Biochemist: The starting design is a nanobody: QVKLEESGGGLVQAGGSLRLSCAASGSTLLITRMGWFRQAPGKEREFVADIWWTEGTTYYADSVKGRFTIYRDNYKNTVYLQMNSLKPEDTAVYYCNAISLKRYKQYWGQGTQVTVSS
Its target is a bacterial DUF4242 domain-containing protein: MPRYLIERNIPGASKLTSEDLCNISAKSNQVVAGLDRPYTWITSYVAGDKIYCVHEADSAETVYRHAREGGFPADLVSEIASEFGPQTARQTARV
Numbering each chain sequentially, how does the nanobody sit?

Structural biologist: CDR1 lies against the target's Gly12, Leu16, Gly71 and Pro73, CDR2 gathers around its Arg68, and CDR3 reaches its Phe72 and the helix bearing Asp20 and Ile24. These structures are computed rather than measured, so every binding effect is a prediction too.

Biochemist: In the first trial, Asp50→Thr removes a salt bridge to target Arg68. True or false: predicted binding weakens.

Structural biologist: False; it barely shifts, so Asp50 stays. Thr50 makes no lasting contact and binder Thr54 leaves target Asn9, suggesting neither lost interaction is essential.

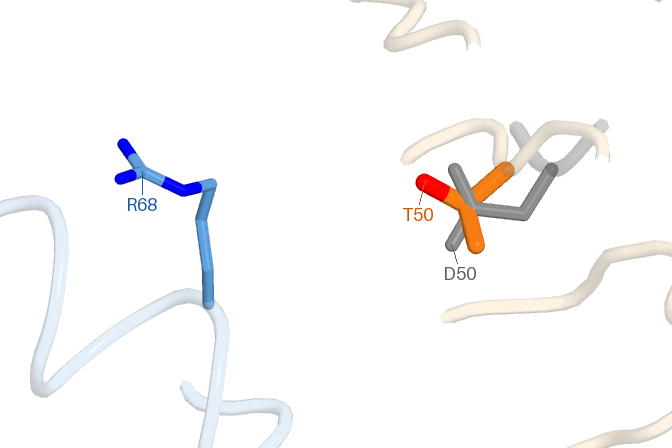
Asp50→Thr near target Arg68, with the old side chain gray, the new orange and target residues blue. Here and below, any dashes link polar atoms that lie close in one sampled model; only those that persist from model to model count as bonds in the text.

Biochemist: Binder Thr32 hydrogen-bonds to the target's Gly71 backbone and touches its Pro73. What's the verdict on Thr32→Gly?

Structural biologist: Unfavorable: much weaker predicted binding, with no reliable placement. Glycine probably sacrifices those contacts and loosens the loop.

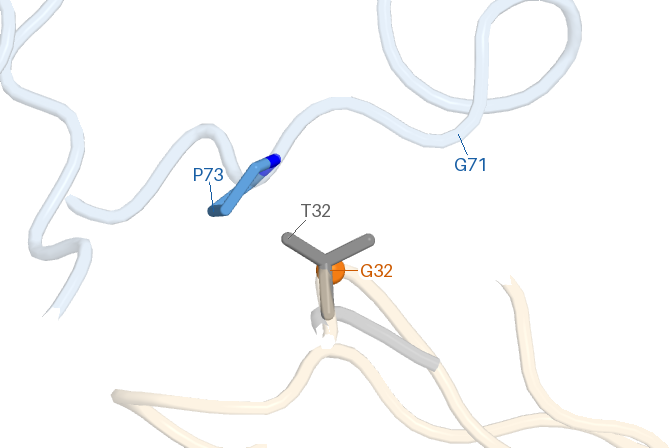
Thr32→Gly beside target Gly71 and Pro73.

Biochemist: Binder Tyr104 contacts target Asn23, Ile24, Lys27 and Phe72, and hydrogen-bonds to the Gly70 backbone. Is Tyr104→Glu predicted to bind more strongly?

Structural biologist: No, it is predicted to bind far more weakly, and its position is uncertain. A charged carboxylate likely cannot replace a ring against this largely nonpolar surface.

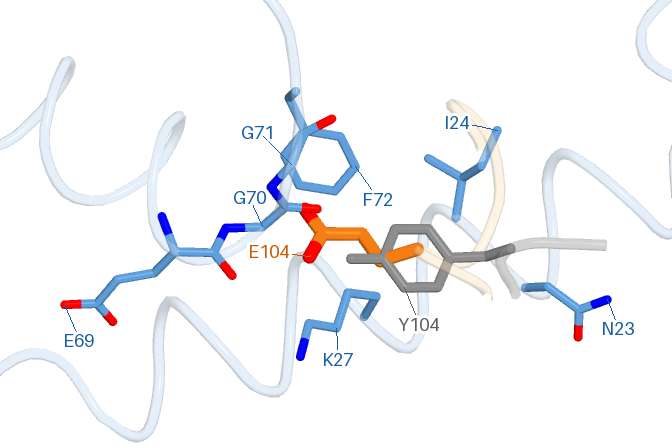
Tyr104→Glu laid onto the earlier pose, near target Ile24, Gly70 and Phe72.

Biochemist: Binder Leu101 nestles against target Ile10, Ile24 and Phe72. Give me a call on Leu101→Ile: keep, cut, or indifferent?

Structural biologist: Cut; modeled binding worsens sharply, leaving no dependable pose. Both residues are hydrophobic, so branching nearer the backbone may spoil the fit.

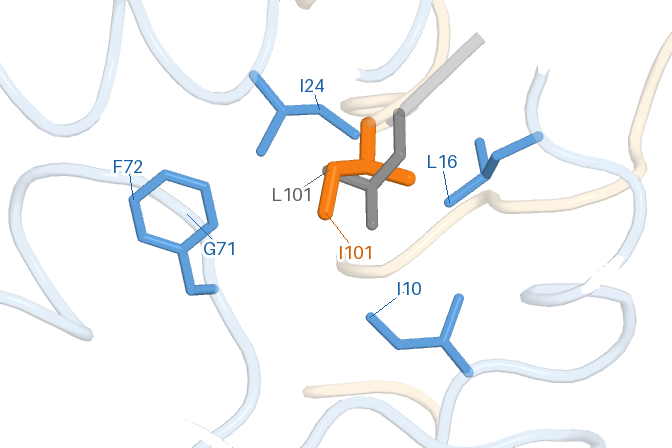
Leu101→Ile among target Ile10, Ile24 and Phe72.

Biochemist: Thr32→Asn with Asp50→Ser changes the residues touching target Gly71, Pro73 and Arg68. Would I regret ordering that?

Structural biologist: Probably; predicted binding gets much worse, and the docking is unclear. Position 50 tolerates threonine, so I suspect Asn32, though neither substitution is isolated.

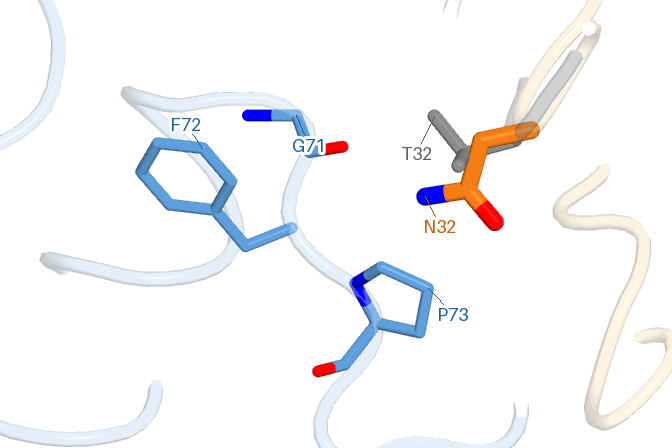
Thr32→Asn laid onto the earlier pose, near target Gly71 and Pro73.

Biochemist: Binder Leu29 touches target Gly12, and binder Arg103 forms a salt bridge with target Glu19. Assume Leu29→Met and Arg103→Lys are introduced. Does binding drop?

Structural biologist: No, it's predicted to stay level, and neither is adopted. Met29 grazes target Pro11 and Gly12. Lys103 loses the bridge but keeps backbone hydrogen bonds to target Asp20 and Asn23, which may matter more.

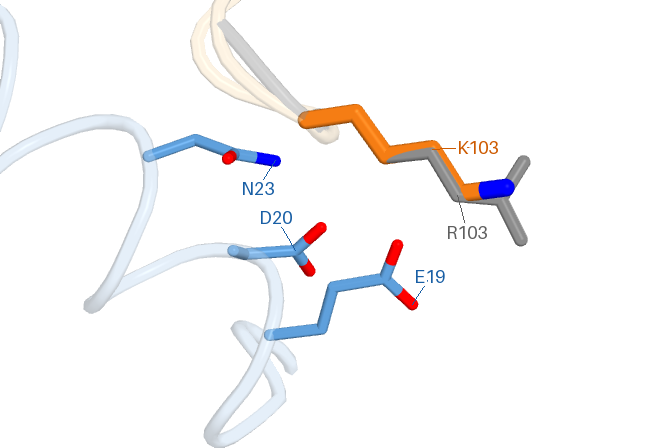
Arg103→Lys beside target Glu19, Asp20 and Asn23.

Biochemist: Binder Leu30 rests on target Gly12 and Leu16. True or false: Leu30→Lys with that same Arg103→Lys weakens binding.

Structural biologist: True, greatly, in the prediction, and no trustworthy pose emerges. Since Lys103 is tolerated alongside Met29, a charge beside target Leu16 is the likelier problem.

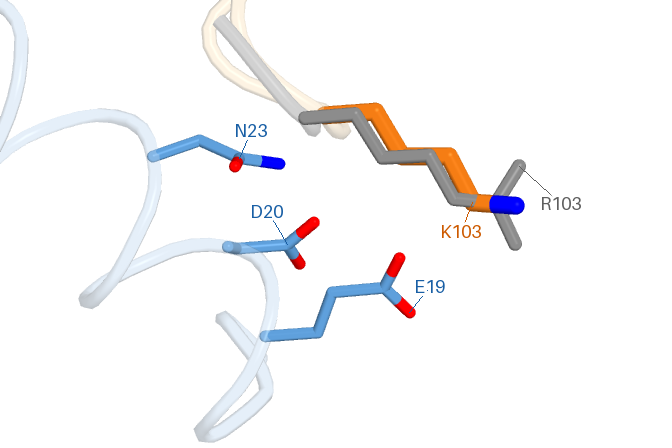
Arg103→Lys in this pairing, near target Glu19, Asp20 and Asn23.

Biochemist: Binder Thr32 meets target Gly71 and Pro73, while binder Glu55 sits near the like-charged target Asp75. What's the verdict on Thr32→His with Glu55→Asn?

Structural biologist: Unfavorable: far weaker computed binding, with unresolved contacts. Histidine may be too bulky against the target's backbone, but Asn55 could contribute.

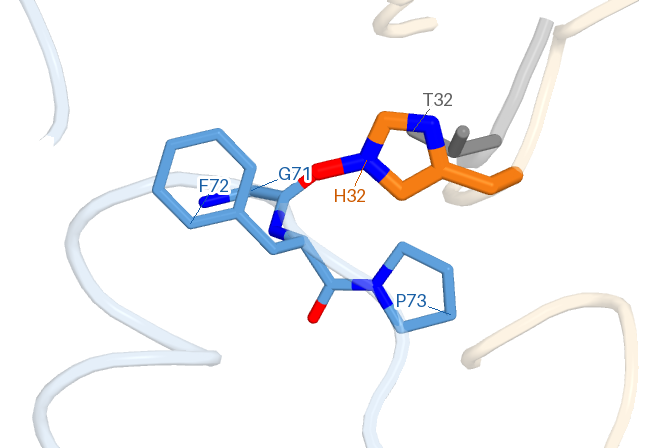
Thr32→His near target Gly71, Phe72 and Pro73.

Biochemist: Binder Ile99 brushes target Gly71, and Leu101 meets the target's Ile10, Ile24 and Phe72. Does Ile99→Asn with Leu101→Met bind more strongly?

Structural biologist: No, it is expected to bind much more weakly and cannot be placed reliably. Losing leucine's shape could explain that, as could the added polarity.

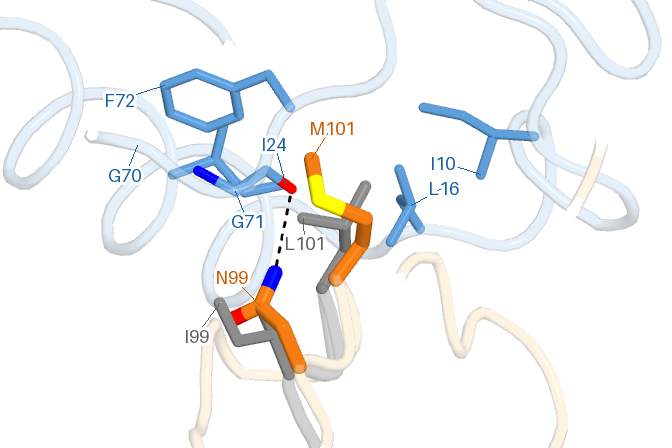
Ile99→Asn and Leu101→Met near target Ile24, Gly71 and Phe72.

Biochemist: Binder Trp52 covers target Arg68, Gly71, Phe72 and Pro73. Trp52→Tyr: keep, cut, or indifferent?

Structural biologist: Keep; predicted binding improves, making this the incumbent. Tyr52 retains Arg68 and Pro73, and binder Glu55 gains a hydrogen bond to target Asn9. Perhaps the smaller ring lets CDR2 settle better.

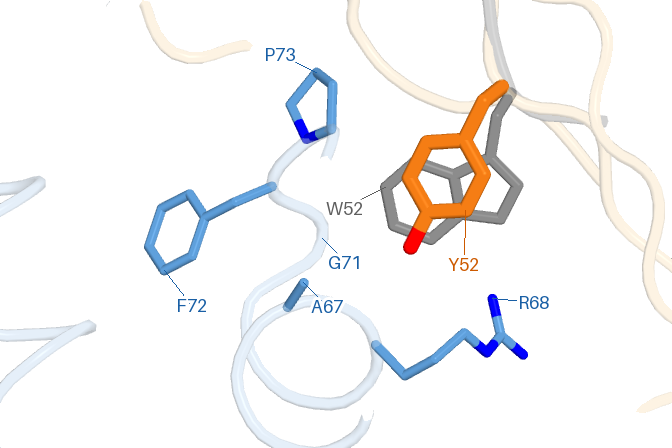
Trp52→Tyr beside target Arg68, Phe72 and Pro73.

Biochemist: Would I regret ordering Tyr52→Lys, replacing that ring against target Arg68 and Pro73?

Structural biologist: Probably; modeled binding falls far below the incumbent's. Lys52 holds no stable contact, and the bond to target Asn9 disappears. Lost ring packing and repulsion from Arg68 are plausible causes.

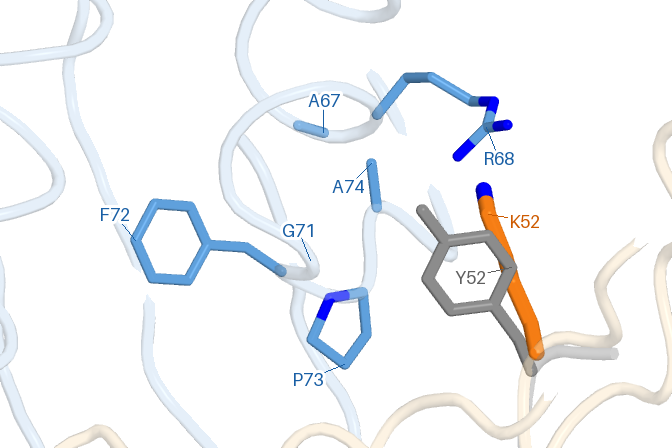
Tyr52→Lys near target Arg68 and Pro73.

Biochemist: Assume Leu30→Tyr, where leucine touches target Gly12 and Leu16. Is binding predicted to drop?

Structural biologist: No, it's predicted to hold level, so the incumbent stands. Tyr30 keeps both contacts and hydrogen-bonds to Gly12's backbone, but binder Glu55 loses its bond to target Asn9. The effects may cancel.

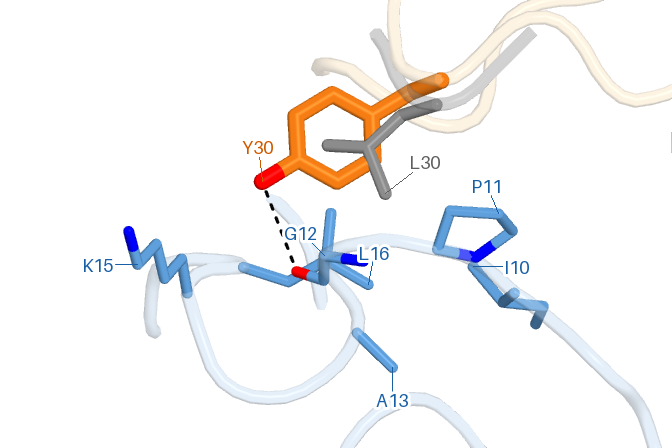
Leu30→Tyr beside target Gly12 and Leu16.

Biochemist: The incumbent's Glu55 bonds to target Asn9 and lies against target Asp75. True or false: Glu55→Asp weakens binding.

Structural biologist: True, predicted binding weakens. Although binder Thr54 gains a hydrogen bond to Asp75, the shorter acid loses Asn9 while presumably still repelling Asp75.

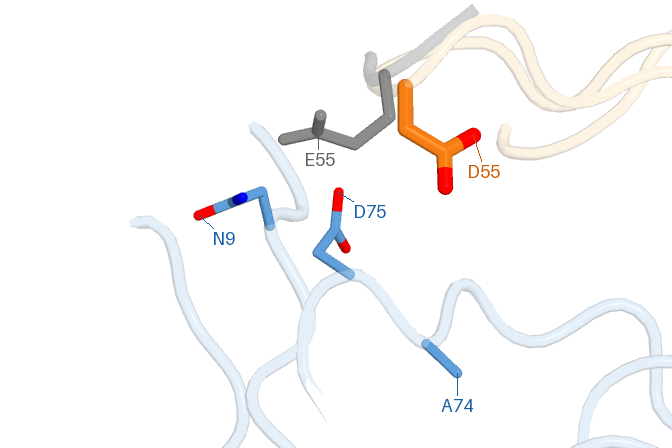
Glu55→Asp near target Asn9 and Asp75.

Biochemist: Binder Thr28 has no persistent contact, while Leu30 meets target Gly12 and Leu16. What's the verdict on Thr28→Ile with Leu30→Phe?

Structural biologist: Favorable: stronger predicted binding, so both join Tyr52 in the incumbent. Ile28 finds no steady partner, while Phe30 keeps leucine's contacts and adds target Lys15. Broader packing may explain the gain, but neither substitution is tested alone.

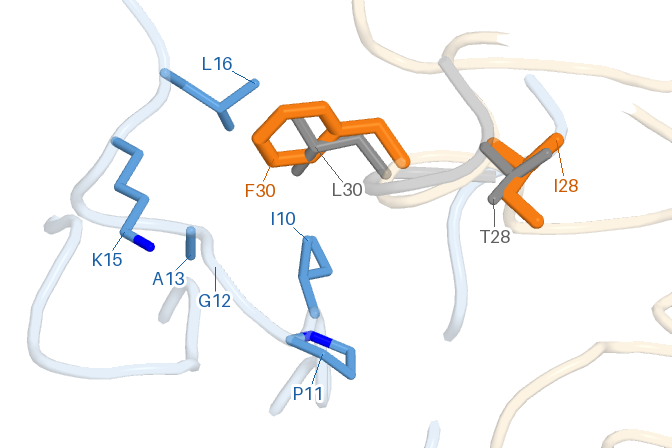
Thr28→Ile and Leu30→Phe with target Gly12, Lys15 and Leu16.

Biochemist: Binder Arg33 hydrogen-bonds to target Arg68's backbone despite their like charges, and binder Tyr104 spans the target's helix and Gly70 loop. Does Arg33→Lys with Tyr104→Ala bind more strongly?

Structural biologist: No, far more weakly, by prediction. Lys33 loses the bond but remains near Arg68's charge. Ala104 touches only target Asn23, which loses its bond to binder Arg103. Removing the ring probably costs much, though both substitutions may contribute.

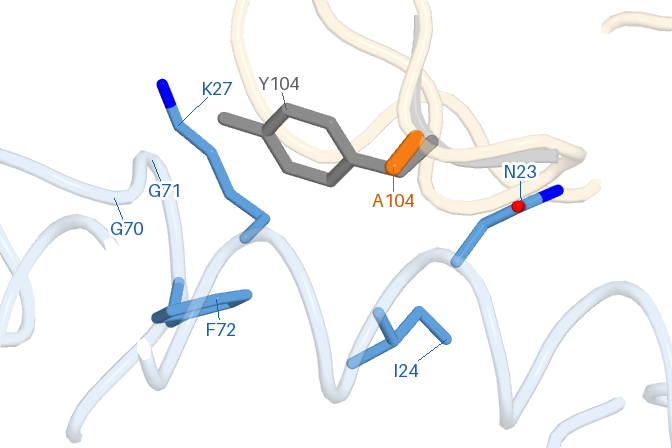
Tyr104→Ala near target Asn23, Ile24 and Phe72.

Biochemist: Binder Glu55 still sits near target Asp75. Your call on Glu55→Ser: keep, cut, or indifferent?

Structural biologist: Keep; computed binding improves, and Ser55 enters the incumbent. It only skims Asp75, while binder Tyr52 gains contact with target Phe72. Relief of charge repulsion is the likely reason.

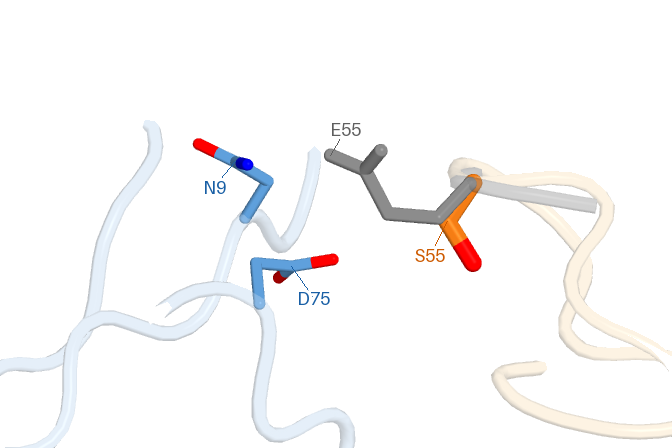
Glu55→Ser near target Asn9 and Asp75.

Biochemist: Tyr52 now touches target Arg68, Phe72 and Pro73. Assume Tyr52→Trp is introduced. Does binding drop?

Structural biologist: Yes, it's predicted to drop. Trp52 adds target Gly71 and binder Thr54 reaches target Pro11, but binder Arg33 loses its bond and proximity to Arg68. The larger ring may displace that neighbor.

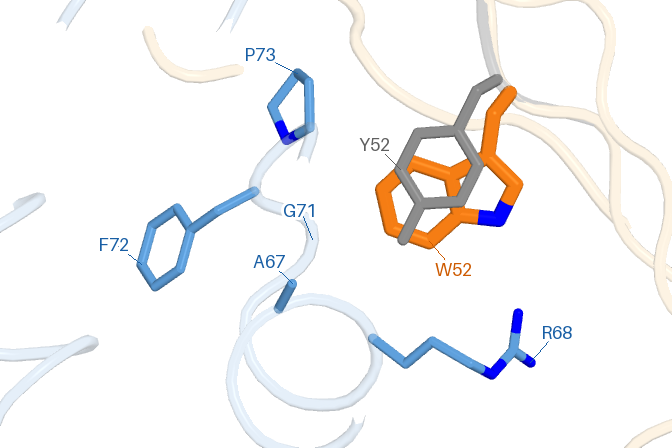
Tyr52→Trp beside target Arg68, Gly71 and Pro73.

Biochemist: Which design comes out best?

Structural biologist: The one carrying Thr28→Ile, Leu30→Phe, Trp52→Tyr and Glu55→Ser, predicted to bind far better than the start: QVKLEESGGGLVQAGGSLRLSCAASGSILFITRMGWFRQAPGKEREFVADIYWTSGTTYYADSVKGRFTIYRDNYKNTVYLQMNSLKPEDTAVYYCNAISLKRYKQYWGQGTQVTVSS

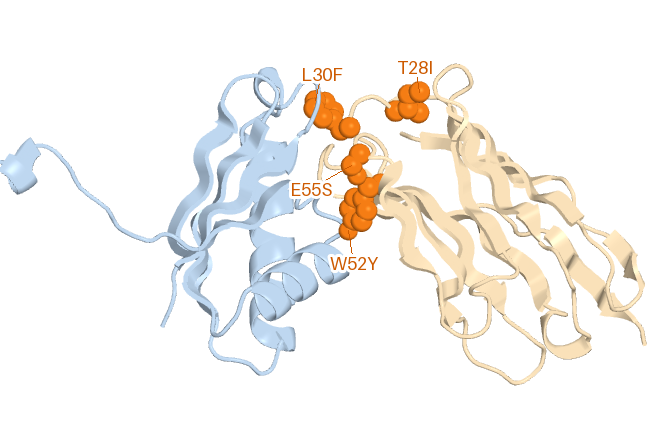
The final complex, target pale blue and binder pale orange, with changed side chains as orange spheres.

Biochemist: What does this target want from a binder?

Structural biologist: The predictions favor Leu101 and Tyr104 against the target's Ile24 and Phe72, and Thr32 bonded to its Gly71 backbone. They prefer tyrosine at binder position 52, a small neutral residue at 55, and Phe30 when paired with Ile28. The salt bridges from binder positions 50 and 103 appear individually dispensable. They argue against reshaping Leu101, replacing Thr32, removing the ring at 104, leaving an acid facing target Asp75, or putting lysine at binder position 52 and probably 30.